Biochemist: A phenylalanine in a loop stands out at this site on our target, a bacterial abortive infection protein-like C-terminal domain-containing protein.

The target sequence is: MGLRFPGTWRFTPPPDGAFINSSIPDTAVWEFAEVIEKVISQGTDRWLLLEHFKGSFGTSSRSSSESWAESDLHSAMRHAAENAALFVEQLVNGFEQLQTRQPQWFIPNADFINRVLAKNNIGYEIRPPDLVAREAGSKPVPVSVPEPSMEQRARDKIEKSLKRSEELLTEGRPREAVQESLWLLETVATAFRGLETGSGKIEGKYFNNIVRDIRSKHSGSTLEQVLGWITTMHGYLSSPTGGGVRHGTDLDRGVDLDQNQALLFCNLIRSYVQFLLREHGTLTAARDA

The starting minibinder, 93 residues long, is: GDDDDDDDRRRDREFEEILDRVVEYLEANPDATIRELMFVVRRAARRAGRRVSDRMAYTLAYQVVEFVDLPPSERPAARATIIKILRVGDDFL

Here is the predicted structure of the unmutated complex.
């Protein structure tokens, strides 16, 4: 059960109050970062788990490496810490969303988090499903609303990319339309990193590695077959003879896609992206059951 | 430090002992329910002087059911993973 509290509020304590009510001090941010690291240690894909918590604290852009993801998470946490109530909501929701996907993993309970809050003189207490002010007389102060959830941001990004690809086709920019779609396909494939299957965890750092790993763990399935077609298409579109649309076109080396060819590939990629999203949902739901 | 390392090694041995007792019970009682296994976990934890929460007992019972179906070659890695997860559960008590 997720917490429900006014994320747009923070407290102004009475002048004689003993608690820090408006922000999370750096010492507490560090302590919660260590708690996150303990939770992350239960899994094998540290980069994916760091990205999950980055999203929980409102940072939507994917980091370029695991080391950068760790640094970016700490930066997101320090920024969120400017609003204590929002920070605690984001932290708890990040743990609960993760445990929904990994029900055998442990996350800190409310009593544990409350001990850290009290130790650092933070004037909030979790009383599920609420976050409450510990001091009578404290008044909430409006704060900024939280960013959309990581899942919603991914869905919005996918919709924007699909719409952008259609716009580029209408504008007579076929190579750019395919580039946008191909990038989206690669992005969607990375969502499979770290998923547990009956045959093992999905590994791999890049599109081709991730796809190959999924295929090897789903031999004989429709998913494997479709990924085979995706790999062939991706290889063609990414090669010098296929126009090199991923990273731009080399006019001396590439083959330009005409409008009809670009329409074909954009429609294929749209269909593949929608299929992969449903398969991802199926795999995630099966683990949660 | 050295005192923390000794405590961590003692905790690991205690959880390994609990795991072994629950595995032995399930191998002798293959029809045991999760509820029965949770009771065995709590009893083994009490004997080891170790506190376990209801969620820890449930998690270990579930993991033991999967553990006994593993090939012997995969059991050492699975054992290590189970102990790591129990350490995190204990840390959050």
């Amino acid at each position: 059960m997720g917490l429900r509290f006014p994320g747009t509020w923070r407290f102004t304590p009475p002048p004689d109050g003993a608690f820090i009510n408006s922000s999370i001090p750096d010492t507490a941010v560090w302590e919660f970062a260590e708690v996150i690291e303990k939770v992350i240690s239960q899994g094998t894909d540290r980069w994916l788990l760091l990205e999950h918590f980055k999203g929980s604290f409102g940072t939507s852009s994917r980091s370029s490496s695991e080391s950068w993801a760790e640094s970016d998470l700490h930066s997101a946490m320090r920024h969120a810490a400017e609003n204590a109530a929002l920070f605690v909501e984001q932290l708890v929701n990040g743990f609960e969303q993760l445990q929904t996907r990994q029900p055998q993993w442990f996350i800190p309970n409310a009593d544990f988090i409350n001990r850290v809050l009290a130790k650092n003189n933070i004037g909030y207490e979790i009383r599920p499903p609420d976050l409450v002010a510990r001091e009578a007389g404290s008044k909430p102060v409006p704060v900024s609303v939280p960013e959309p959830s990581m899942e919603q941001r991914a869905r919005d990004k996918i919709e924007k990319s699909l719409k952008r690809s259609e716009e580029l086709l209408t504008e007579g920019r076929p190579r750019e339309a395919v580039q946008e779609s191909l990038w989206l396909l690669e992005t969607v494939a990375t969502a499979f990193r770290g998923l547990e299957t009956g045959s093992g965890k999905i590994e791999g750092k890049y599109f081709n590695n991730i796809v190959r790993d999924i295929r090897s763990k789903h031999s004989g399935s429709t998913l494997e077959q479709v990924l085979g077609w995706i790999t062939t298409m991706h290889g063609y579109l990414s090669s010098p003879t296929g126009g090199g649309v991923r990273h731009g076109t080399d006019l001396d080396r590439g083959v330009d896609l005409d409008q009809n060819q670009a329409l074909l590939f954009c429609n294929l990629i749209r269909s593949y992206v929608q299929f992969l999203l449903r398969e991802h949902g199926t795999l995630t739901a099966a683990r949660d059951a | 430090g050295d005192d923390d390392d000794d405590d961590d090694r003692r905790r690991d041995r205690e959880f390994e002992e609990i795991l072994d007792r629950v595995v032995e019970y399930l191998e002798a009682n293959p029809d045991a329910t999760i509820r029965e296994l949770m009771f065995v976990v709590r009893r083994a934890a009490r004997r080891a002087g170790r506190r376990v929460s209801d969620r820890m007992a449930y998690t270990l019972a579930y993991q033991v059911v999967e553990f006994v179906d593993l090939p012997p070659s995969e059991r050492p890695a699975a054992r290590a993973t189970i102990i790591k997860i129990l350490r995190v559960g204990d840390d959050f008590l």

How do they meet?

Structural biologist: Every structure and binding effect here comes from computation, with nothing measured. That phenylalanine, target F106, lies in a loop spanning P103 to P108. Binder helix 3 rests against this loop, while helix 4 reaches both the loop and the target helix bearing K38 and Q42.

Biochemist: The first candidate is F92Y+L93I. Binder F92, on helix 4, nestles among target V35, K38, V39, F106, I107, P108 and F112, and the backbone of binder L93 hydrogen-bonds to target R115. Does the pair push affinity up or down?

Structural biologist: Far down, by prediction, leaving no reliable bound arrangement. The largely hydrophobic pocket may resist tyrosine's hydroxyl, though either mutation could be responsible.

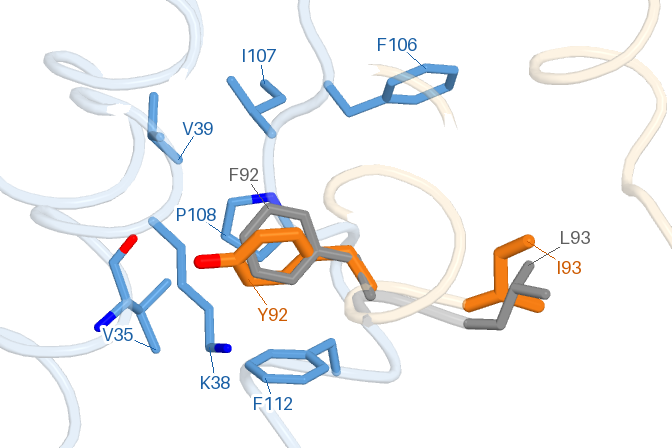
F92Y+L93I is overlaid on the earlier pose, with old side chains gray, new ones orange, and target residues including V35, F106 and F112 blue. Dashes in these pictures mark polar contacts in a single prediction; some don't hold up in repeat predictions, and the text doesn't count them.

Biochemist: Would the binder bind better or worse after F92L alone, in that same pocket?

Structural biologist: Worse, the prediction says, and its placement becomes uncertain. Leucine is hydrophobic too, so I suspect the pocket needs the size and flat face of the ring.

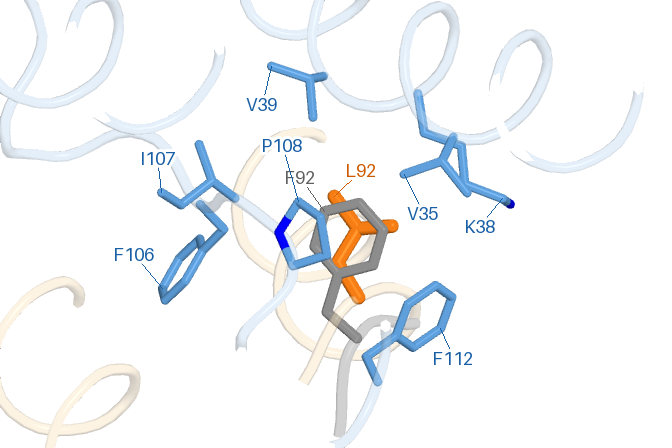
F92L is overlaid on the earlier pose among target V35, V39, F106 and F112.

Biochemist: Binder R55, on helix 3, hydrogen-bonds to the backbone of target P103 and leans on F106. Imagine a version differing only by R55I. How does its affinity compare?

Structural biologist: Its predicted affinity is much lower, with no dependable complex to inspect. Isoleucine is shorter and its side chain cannot donate a hydrogen bond, so an anchor to the loop probably disappears.

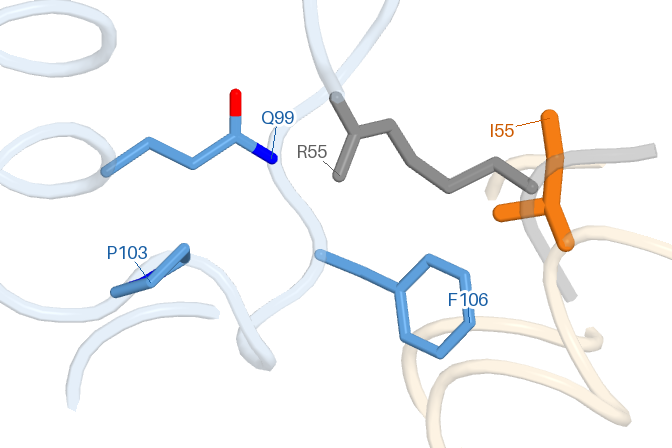
R55I appears beside target Q99, P103 and F106.

Biochemist: Binder K84, on helix 4, only grazes target S41. Would a K84L variant lose grip?

Structural biologist: Yes, its grip is expected to loosen, and where it sits is unclear. So faint a starting contact hardly explains that, although leucine may suit this polar edge poorly.

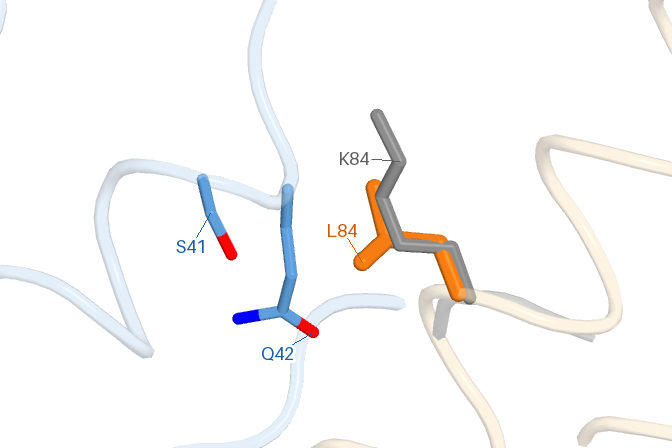
K84L is shown with target S41 and Q42.

Biochemist: Next door, binder I85 rests against target Q42 and F106. Does I85S do anything to binding at all?

Structural biologist: Yes, it weakens predicted binding, and no convincing arrangement emerges. Small, polar serine probably leaves the target's ring less covered. The starting sequence remains our working design.

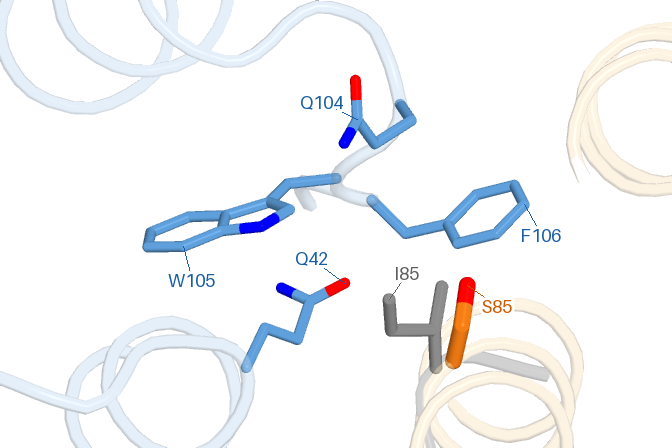
I85S is overlaid on the earlier pose near target Q42, Q104, W105 and F106.

Biochemist: Binder V41, on helix 2, has no lasting target contact, while T59, on helix 3, touches target Q104 and F106. What's the binding outcome of V41A+T59S?

Structural biologist: A large predicted improvement, so this becomes the working design. Binder S59 keeps both contacts and adds a hydrogen bond to the backbone of target Q104. Binder R55 gains one to the backbone of target W105, and binder Y62 now meets target P103 and Q104, although the bond from L93 to target R115 goes.

Dropping threonine's methyl may let helix 3 settle closer to the loop. Binder A41 still makes no steady contact, but it could alter how the helices fit together, so neither mutation gets sole credit.

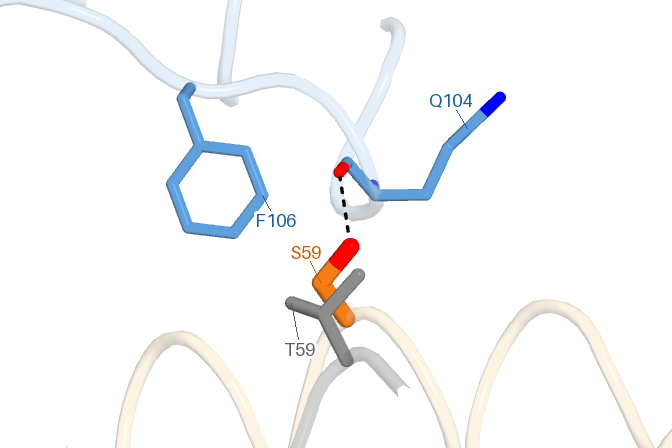
T59S is shown against target Q104 and F106.

Biochemist: Binder M56, on helix 3, lies against target F106, which binder G89, on helix 4, just brushes. In your opinion, does M56I+G89A move affinity up or down?

Structural biologist: Sharply down, as modelled. Both new residues contact target F106, and so does binder L93, so extra contact is no guarantee of a better fit. A branched side chain, an added methyl or both may crowd the ring.

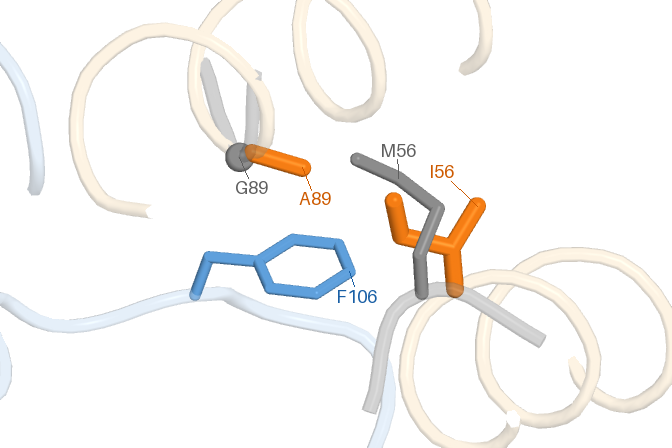
M56I+G89A is shown around target F106.

Biochemist: Binder Y58, on helix 3, sits against target P103. Is binding better or worse after Y58F?

Structural biologist: Better, by prediction, and the mutation joins the working design. F58 touches the same proline, so the contacts don't reveal why. Perhaps the ring supplies the useful packing, while the hydroxyl costs energy to strip of water.

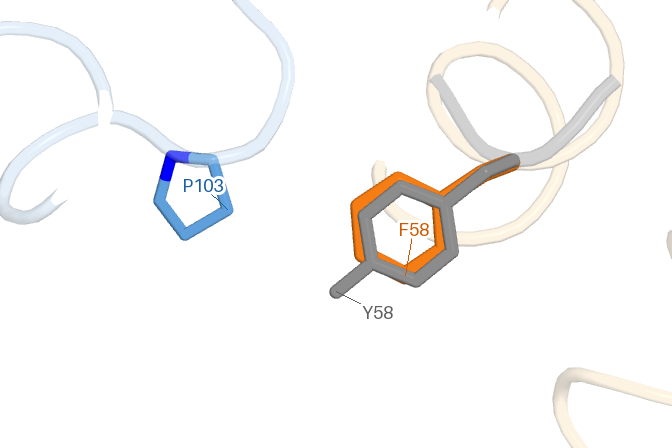
Y58F appears next to target P103.

Biochemist: Imagine the working design with only F92Y changed, in the pocket lined by target V35, V39, F106 and their neighbours. How would affinity compare?

Structural biologist: The computed affinity is lower. Binder Y92 hydrogen-bonds to the backbone of target V35 and still touches K38, P108 and F112, but loses V39, F106 and I107. Binder L93 picks up contact with target F106. Satisfying the hydroxyl seems to pull the ring from its snug position, at a cost the new bond doesn't repay.

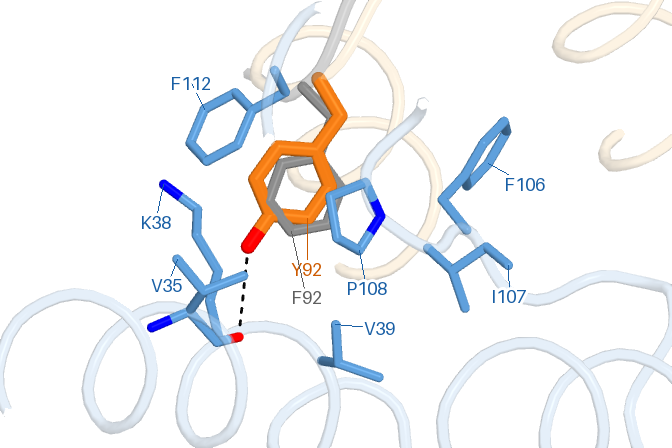
F92Y is shown among target V35, K38, V39, F106, I107, P108 and F112.

Biochemist: Binder R55 now bonds to the target backbone at P103 and W105, and binder Q63, also on helix 3, touches target Q104. Would R55K+Q63N lose grip?

Structural biologist: Yes, the modelled grip slackens. Binder K55 stays against target F106 but makes neither bond, while binder N63 still reaches target Q104. Binder K84 also trades a hydrogen bond to the backbone of target S41, present in the working design, for simple contact. Lysine probably cannot bridge two carbonyls as arginine's broad tip does, though Q63N may contribute.

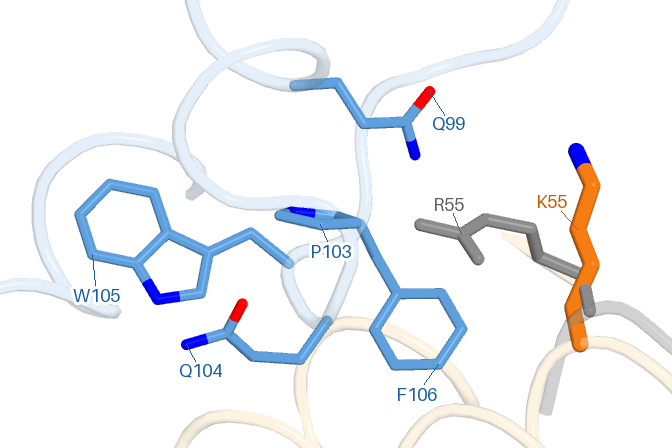
R55K is shown with target Q99 and loop residues P103 to F106.

Biochemist: Binder V23, on helix 1, makes no consistent contact with the target. Does V23A affect binding at all?

Structural biologist: Not really, it's predicted to be neutral. A23 doesn't engage the target either, which is the likely reason. We keep valine.

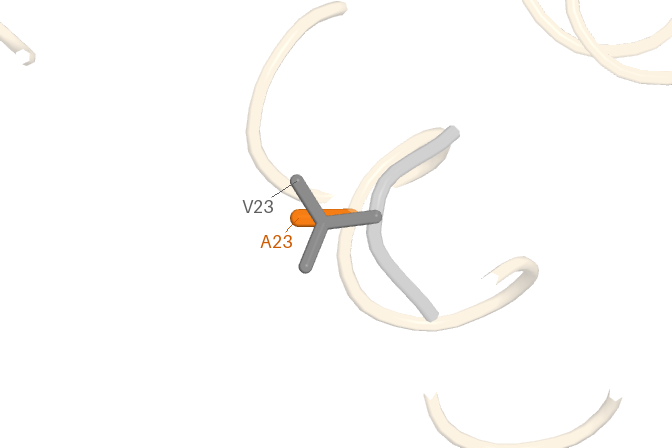
V23A is shown with no target residue near enough to draw.

Biochemist: Binder L86, on helix 4, skims target F106, and binder F92 fills the hydrophobic pocket. What's the outcome of L86Y+F92Q?

Structural biologist: A large reduction in predicted binding, with no trustworthy placement. Polar glutamine is probably a poor substitute for the buried ring, in keeping with the other mutations there, but the bulkier tyrosine could also interfere.

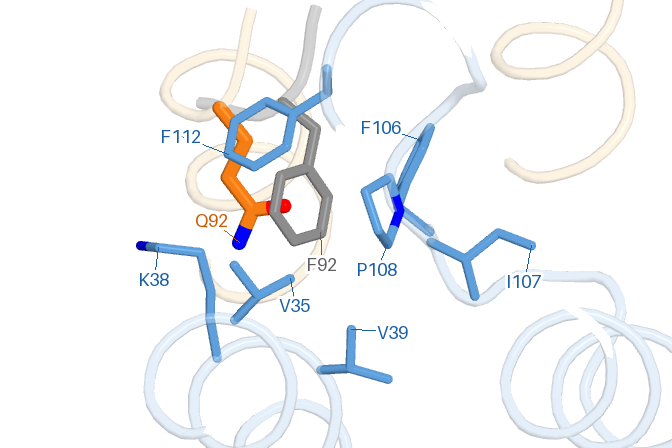
F92Q is overlaid on the earlier pose amid target V35, V39, F106 and F112.

Biochemist: Neither binder E16, on helix 1, nor T81, on helix 4, steadily touches the target. Does E16A+T81R push affinity up or down?

Structural biologist: Neither direction, it seems from the prediction. Binder R81 reaches target T44, while binder A16 remains uninvolved. A flexible side chain at the rim probably adds little, and the pair isn't carried forward.

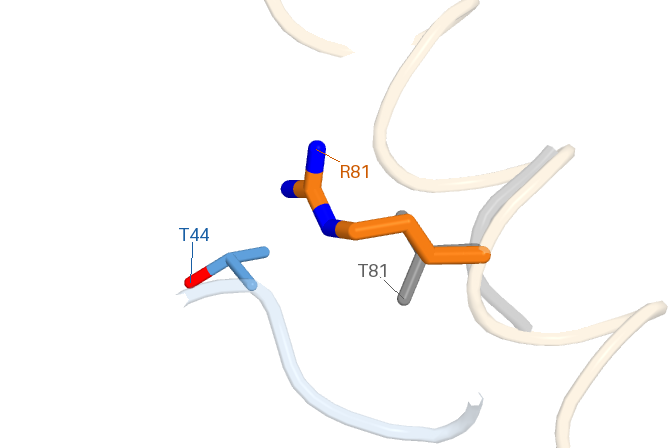
T81R appears beside target T44.

Biochemist: Binder Y62, on helix 3, covers target P103 and Q104, and binder I85 now contacts target Q42, Q104, W105 and F106. Would it bind better or worse after Y62L+I85R?

Structural biologist: Neither, it's expected to be similar, so the working design stands. Binder L62 keeps both contacts. Binder R85 loses target Q104 but retains the others and hydrogen-bonds to the backbone of Q42. Elsewhere, binder L93 regains its backbone bond to target R115, and binder F58 leaves target P103. Gains and losses may cancel, with arginine's long hydrocarbon stem providing cover that serine cannot.

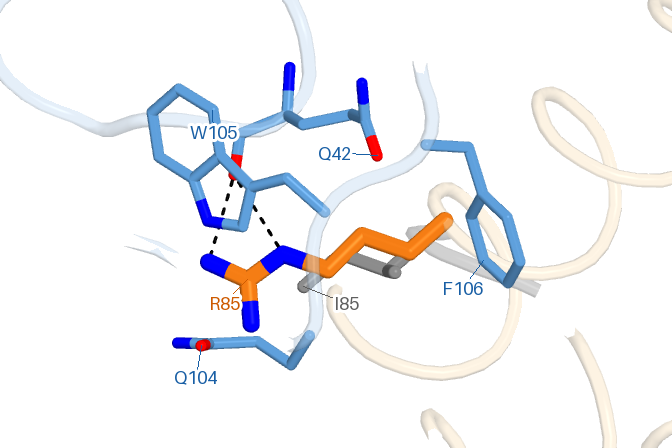
I85R is shown with target Q42, Q104, W105 and F106.

Biochemist: Binder Q63 lies against target Q104. Imagine changing only that residue, with Q63T. How does affinity compare?

Structural biologist: It is predicted to be lower than the working design's. Binder T63 still touches target Q104, but binder K84 loses its bond to the backbone of target S41, as it does in the candidate containing Q63N. A shorter side chain here may subtly shift how the binder sits.

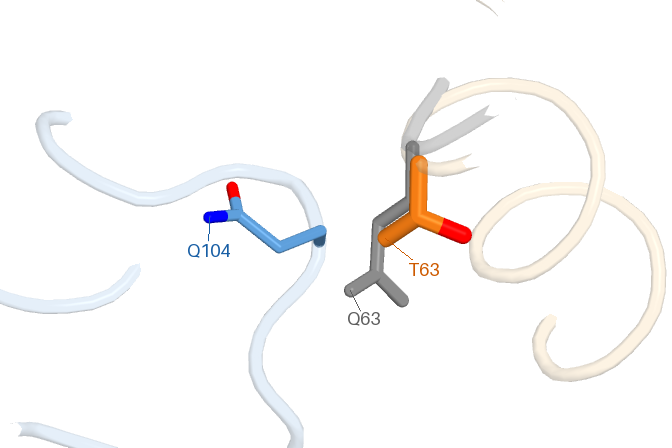
Q63T appears next to target Q104.

Biochemist: Which design comes out best overall?

Structural biologist: The one carrying V41A+Y58F+T59S, which has a confidently modelled interface and is predicted to bind far better than the start.

Its sequence is: GDDDDDDDRRRDREFEEILDRVVEYLEANPDATIRELMFVARRAARRAGRRVSDRMAFSLAYQVVEFVDLPPSERPAARATIIKILRVGDDFL

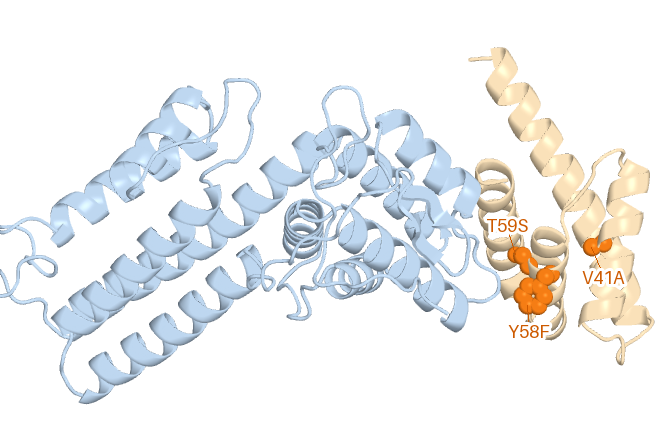
The final complex has the target pale blue and the binder pale orange, with the side chains changed by V41A+Y58F+T59S as orange spheres.

Biochemist: So what does this target want from a binder?

Structural biologist: The predictions favor a close hydrophobic fit around target F106, together with hydrogen bonds to the backbone of its loop. On binder helix 3, that means arginine at 55 and serine at 59 for the bonds, with the serine assessed only alongside alanine at 41. Phenylalanine at 58 covers target P103, and glutamine at 63 meets target Q104.

On helix 4, they favor phenylalanine at 92 for the pocket, lysine at 84, and a side chain with substantial hydrocarbon at 85. Binder V88 and D91 both meet target K38, the latter through a salt bridge, though neither is varied here. Binder positions 62 and 85 tolerate leucine and arginine as a pair.

The predictions argue against a hydroxylated, smaller or polar replacement for binder F92, giving up R55, shortening Q63, or placing leucine at 84 or serine at 85. They also favor keeping M56 and G89 over the isoleucine and alanine pair, which may leave the target's phenylalanine too little room.